The target was a GntR family transcriptional regulator from Clostridium algidicarnis.

Target sequence: MLDLNSDKSIYIQISDTIENEILKGNLKEDDRSPSTNEFAKIYKINPATAGKGLNILVEEEILYKKRGIGMFVAKGARDKILKKRQEAFFKETIPELIREAKMLEVKDSEIIKVIENYNGGEG

Starting nanobody, numbered sequentially along the chain: QVQLQESGGGLVQPGGSLRLSCAASGLTSTNNLMSWYRQAPGKERELVATTDYTESYTQYADSVKGRFTISRDNAKNTVSLQMNSLKPEDTAVYYCNLFAVEGGDFYHYWGQGTQVTVSS

Predicted complex (target, then binder):
Amino acid sequence: MLDLNSDKSIYIQISDTIENEILKGNLKEDDRSPSTNEFAKIYKINPATAGKGLNILVEEEILYKKRGIGMFVAKGARDKILKKRQEAFFKETIPELIREAKMLEVKDSEIIKVIENYNGGEG
Amino acid sequence: QVQLQESGGGLVQPGGSLRLSCAASGLTSTNNLMSWYRQAPGKERELVATTDYTESYTQYADSVKGRFTISRDNAKNTVSLQMNSLKPEDTAVYYCNLFAVEGGDFYHYWGQGTQVTVSS
Repeated sequence: MLDLNSDKSIYIQISDTIENEILKGNLKEDDRSPSTNEFAKIYKINPATAGKGLNILVEEEILYKKRGIGMFVAKGARDKILKKRQEAFFKETIPELIREAKMLEVKDSEIIKVIENYNGGEG
Repeated sequence: QVQLQESGGGLVQPGGSLRLSCAASGLTSTNNLMSWYRQAPGKERELVATTDYTESYTQYADSVKGRFTISRDNAKNTVSLQMNSLKPEDTAVYYCNLFAVEGGDFYHYWGQGTQVTVSS
């Protein structure tokens, strides 16, 4: 889940982790998010790094602070995350996949077959 | 699936005491935080106390410091809130809350709440 080899990567992973839990429904609107210190304690990471990751979410209005109480999931957070992730998916993820496929000489038809036959998460 | 069940609420006179308990059935992770929140009529839910598995990290709301004590019995997966010197402003529904990490993911659960009423 977290890759502890880089502090810069770690704080991005922290913000992604909370966003993922919101998308999954494990954190809902007005639910309390772990605080900086709580997140650092649970994941055994540097509190400053945890704070940086959580502050990204506050700045994006995915979380909001209640002064002296903690951080909470903002209204509309799930939809905002979903929209942002979908835009990044088509703007960044798909082009990167296509570039790698081209370097590996993988045909578009082969990729399409894999997509059409994928049962995603069925076990 | 974790389920949280609170107990121990009731009616008590000012200056009295109550002990709340919350049992976390289905909890297998030791990497967790258990908390008590409360919500009075017409007010927002507020944090009362929180603690980690070993009680090495414990926090209280300023309004309850010195009067309330959070503690855990990890053999029974329970958290308790000893409430002493109760005041009318402590009247609220008290909720148990759990954060747990398992398999790299964290999980968040609320209990259903137990009513505490402090009144003459």

All structures and outcomes below reflect a model's predictions, and none was measured in a laboratory.

The F106Y variant's predicted grip on the target was looser than the starting design's. The mutation added a hydroxyl to an aromatic ring in the binder's CDR3. Neither sequence could be placed reliably on the target, so no contacts explained the difference, and the starting design remained the running best.

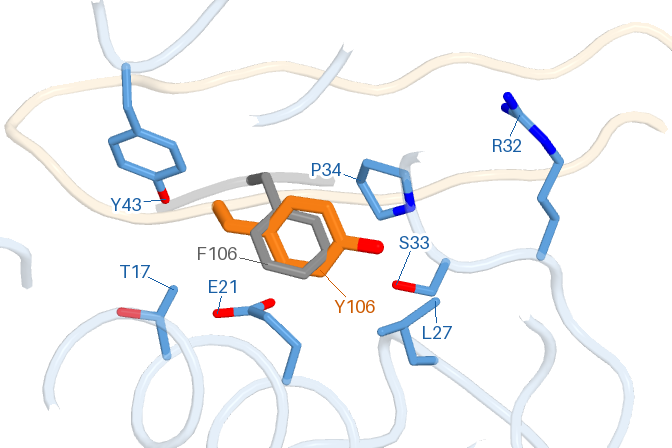
F106Y near target E21, L27, P34 and Y43, with the old side chain in gray, the new one in orange and target residues in blue. In every panel, a dashed line is a polar contact in that particular model; a bond that most other predictions lack is treated as absent in the text.

For the F106L variant, binding was expected to be stronger than the running best's. The binder now had a defined position, with L106 lightly brushing target I18, E21, I42 and Y43. A smaller, flexible hydrocarbon side chain may have been easier to seat on this largely nonpolar helical surface, given the rest of the loop. F106L was carried forward.

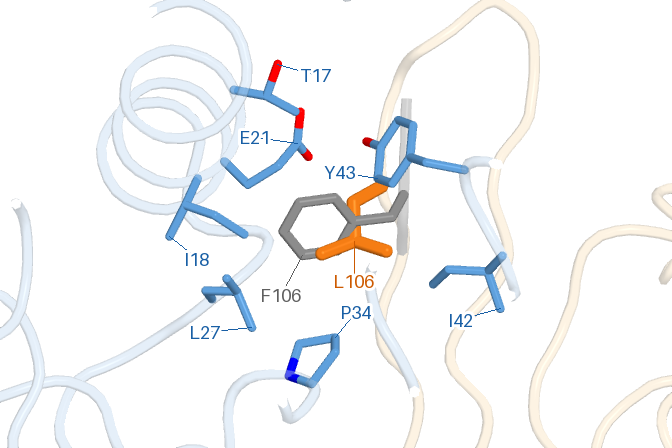
F106L with target I18, E21, I42 and Y43.

Versus the running best, the T50R+G103F variant was predicted to be a much weaker binder. T50, in CDR2, had grazed target E38, while G103, in CDR3, had made no lasting contact. Arginine might have complemented the glutamate, but the complex became uncertain. Either added bulk or the loss of glycine's flexibility could have been responsible.

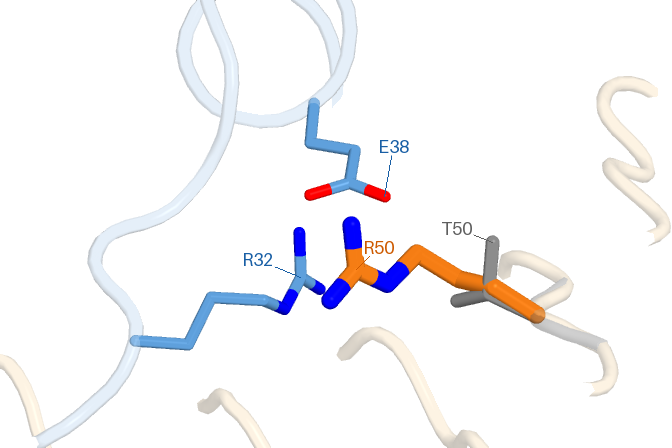
T50R near target R32 and E38, with the variant superimposed on the earlier design's pose.

The T54D+L106Y variant was predicted to bind the target far worse. T54, in CDR2, had no persistent contact to lose, whereas L106's light contacts gave way to an unresolved interface. Tyrosine at 106 had again fared poorly, although the new negative charge at 54 may have contributed.

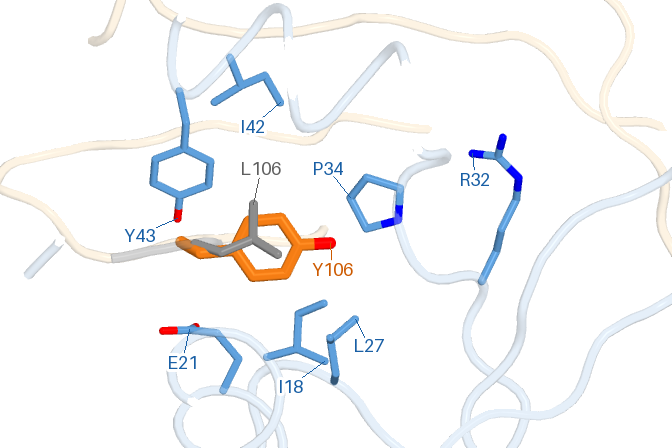
L106Y with target I18, E21, L27, I42 and Y43.

With H108R in place, predicted binding fell sharply. H108, in CDR3, had rested against L27 in a target loop, and the variant had no dependable binding mode. This still lightly anchored CDR3 may have been unable to accommodate the longer, charged side chain.

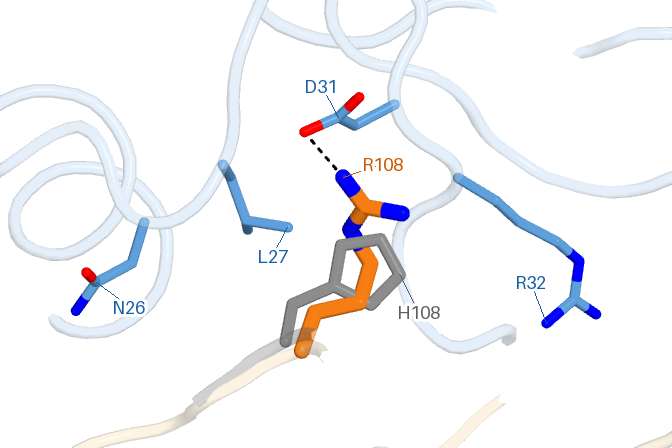
H108R with target N26, L27, D31 and R32.

Computed binding by the F99T+V101I+H108T variant trailed that of the running best. All three CDR3 residues had touched the target: F99 at L27 and P34, V101 at I42 and Y43, and H108 at L27. The threonines offered less surface and the isoleucine needed more room. The placement became doubtful, but no single mutation could be blamed.

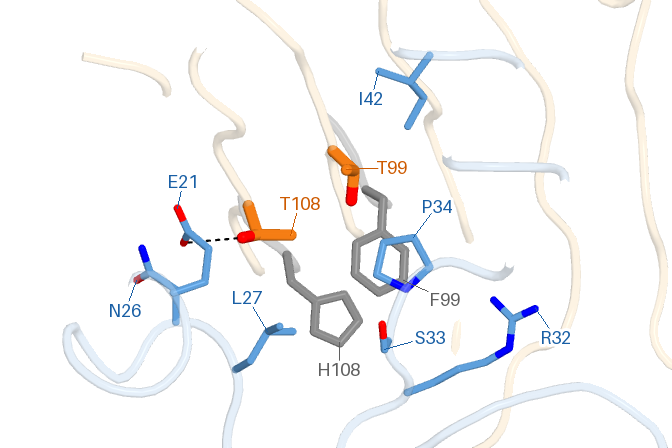
H108T and F99T with target L27, R32 and P34.

The L106N variant's modelled grip was far looser than before. Asparagine is close to leucine in size but polar, and the arrangement that had put L106 beside target I18, I42 and Y43 was no longer well defined. This suggested that the patch needed a substantial nonpolar surface.

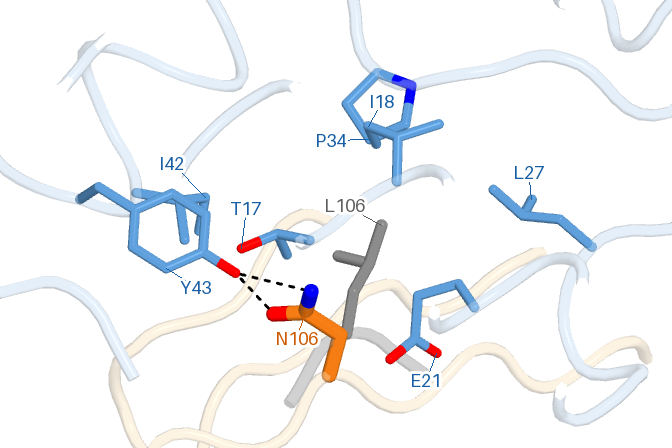
L106N with target I18, E21, I42 and Y43.

For the F99D+L106Y variant, binding was expected to be stronger than the running best's. D99 kept the contact with target P34 but gave up L27. Y106 nestled among target T17, I18, E21, L27, P34, F39, I42 and Y43, and its backbone hydrogen-bonded to T17 and Y43. This sequence differed from the earlier F106Y variant only by F99D, so tyrosine's benefit depended on position 99. Plausibly, removing the F99 ring freed space beside L27 and P34 for the tyrosine. Both mutations were carried forward.

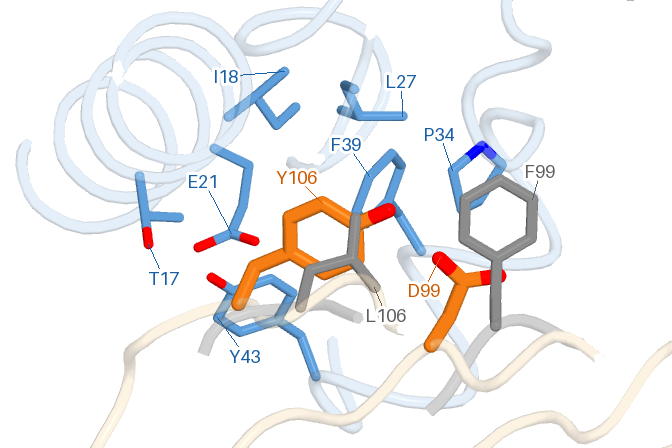
L106Y and F99D with target T17, I18, E21, L27, P34, F39 and Y43.

Versus the running best, the N31W+D99Y+G104F variant was probably a far weaker binder. N31, in CDR1, had lain against target I42 and hydrogen-bonded to K44. D99 had touched target P34, and the G104 backbone had bonded to target Y43. With large rings at all three sites, no credible complex emerged. Crowding was a reasonable explanation, including renewed competition between positions 99 and 106.

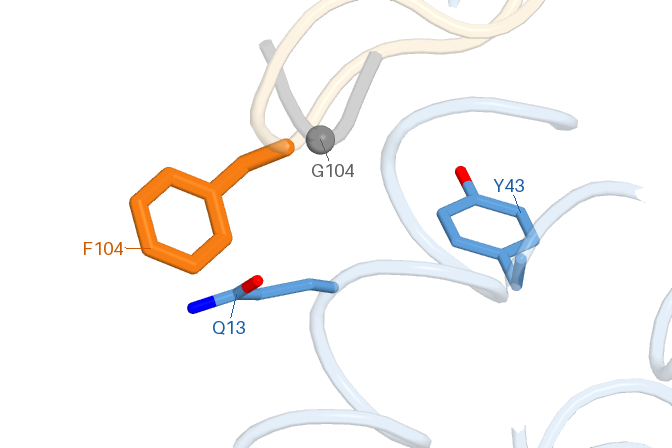
G104F near target Q13 and Y43, with the variant superimposed on the earlier design's pose.

The L33V+D52S+Y106F variant bound the target much worse in the prediction, and its position became uncertain. Valine shortened CDR1's L33, which had contacted target E38 and I42. Serine removed a CDR2 negative charge near target K41. Phenylalanine kept the ring at 106, and the hydrogen bonds there had come from the backbone, so the missing hydroxyl was not necessarily the cause.

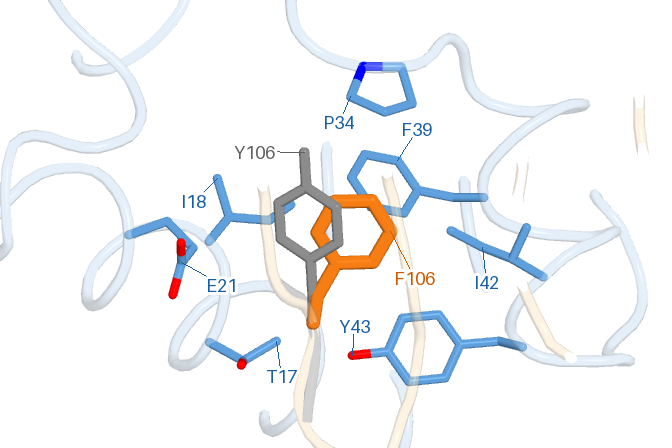
Y106F with target T17, I18, E21, F39 and Y43, with the variant superimposed on the earlier design's pose.

With Y57N+D99N+G104E in place, computed binding fell steeply. Y57, in CDR2, had hydrogen-bonded to target E38 and leaned on E38 and K41, which the short asparagine might not reach. D99N removed a charge beside target P34, and G104E added a side chain where the backbone met target Y43. The interface could not be resolved, and the three effects could not be separated.

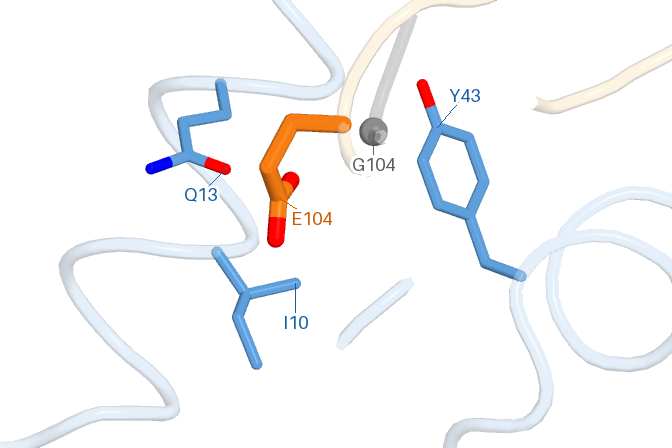
G104E near target I10, Q13 and Y43, with the variant superimposed on the earlier design's pose.

Predicted binding by the Y57P+Y107V variant trailed that of the running best, although the complex remained well defined. P57 lost the tyrosine's contacts with target E38 and K41. In CDR3, Y107 had skimmed target E21 and K24, while V107 reached only E21. Binder L33, R45 and Q59 gained contacts with target P34, D31 and R32, respectively, but binder E44 lost its salt bridge to target K66. The gains apparently did not offset the losses.

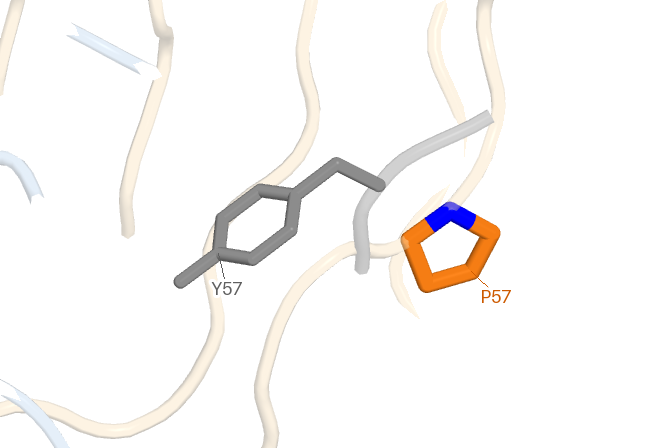
Y57P, with the old binder superimposed on the new pose and no target residue near enough to be drawn.

The H108R variant's predicted grip, now in the D99 and Y106 background, was tighter than before. R108 preserved histidine's backbone hydrogen bond to target E21 and its contacts with N26 and L27, and added a hydrogen bond to the backbone of target R32. Binder R45 gained a salt bridge to target D31, while Y106 lost contact with target I42. Given this mutation's earlier result, arginine's reach seemed useful only once CDR3 was firmly seated. H108R was carried forward.

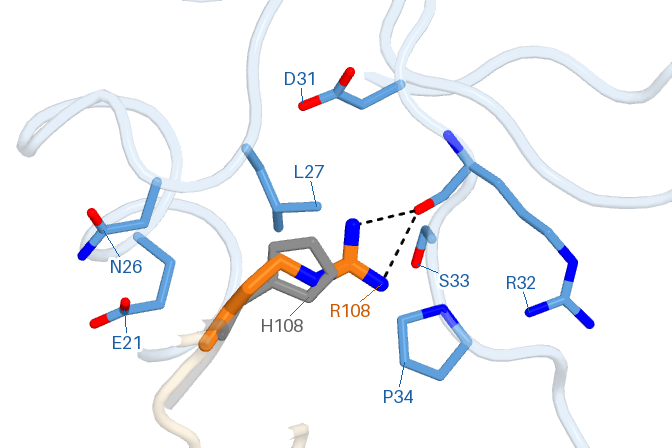
H108R with target E21, N26, L27 and R32.

For the Y57M+A100V+D105N variant, binding was expected to be stronger than the running best's. M57 gave up the hydrogen bond to target E38, but its flexible chain lay along N37, E38 and K41. In CDR3, position 100 still had no consistent contact, and N105 only grazed target T17 and Y43, whereas D105 had sat against T17. Binder S56 gained a hydrogen bond to target K41, and binder L33 reached target P34. A better fit of CDR2 may have helped, but no mutation was isolated. All three were carried forward.

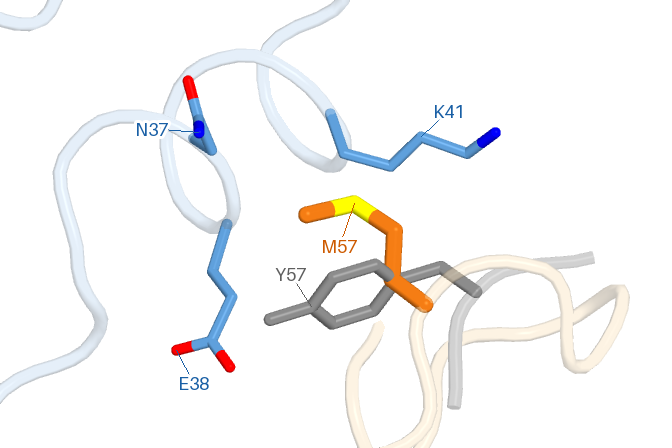
Y57M with target N37, E38 and K41.

Versus the running best, the V101L+R108H variant was predicted to be a much weaker binder, with no trustworthy placement. Leucine enlarged a side chain that had fitted against target I42 and Y43, and histidine removed the arginine that had reached the target's R32 backbone. Because H108 had supported a defined complex before, crowding at 101 was a plausible additional cause.

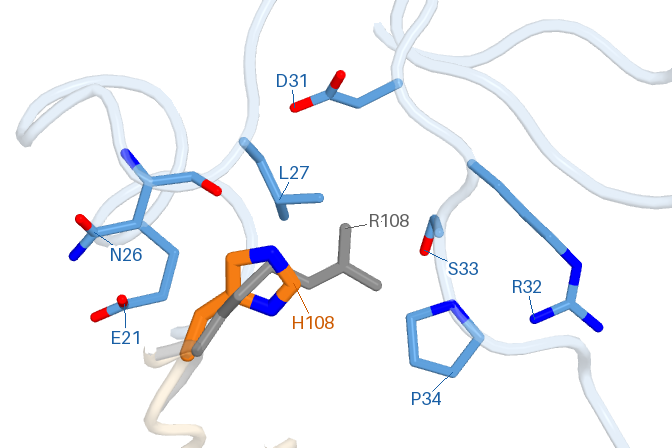
R108H with target E21, N26, L27 and R32, with the variant superimposed on the earlier design's pose.

The best design overall carried Y57M+F99D+A100V+D105N+F106Y+H108R. It was predicted to bind far better than the starting nanobody, through a confidently modelled interface.

Final sequence: QVQLQESGGGLVQPGGSLRLSCAASGLTSTNNLMSWYRQAPGKERELVATTDYTESMTQYADSVKGRFTISRDNAKNTVSLQMNSLKPEDTAVYYCNLDVVEGGNYYRYWGQGTQVTVSS

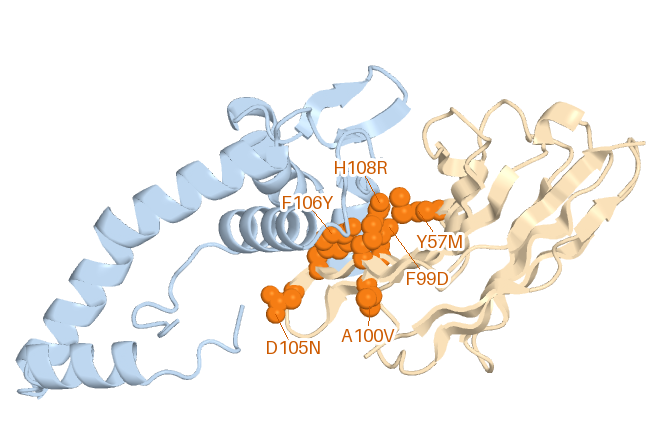
The final complex, with the target in pale blue, the binder in pale orange and side chains that differ from the start as orange spheres.

The predictions favored a binder anchored by CDR3 on the target surface formed by I18, L27, P34, F39 and Y43. This called for tyrosine at binder position 106, paired with a small aspartate at 99, and, with that pair present, arginine at 108 to reach the target's R32 backbone. Valine at 101 against target I42 and Y43, and glycine at 104 with its backbone bonded to Y43, were best retained, although neither was changed alone.

Around that core, the favored design placed binder N31 at target K44, a nonpolar L33 at target P34, E38 and I42, and a long side chain at 57 along target E38 and K41. Binder D52 and S56 engaged target K41, while binder R45, Q59 and W110 bonded to target D31, R32 and the N26 backbone, respectively. The predictions argued against a small polar residue at 106 and against aromatic rings at both 99 and 106. Less certainly, since these changes came in combinations, they also disfavored larger side chains at 101, replacing the glycines at 103 or 104, and short side chains at 57.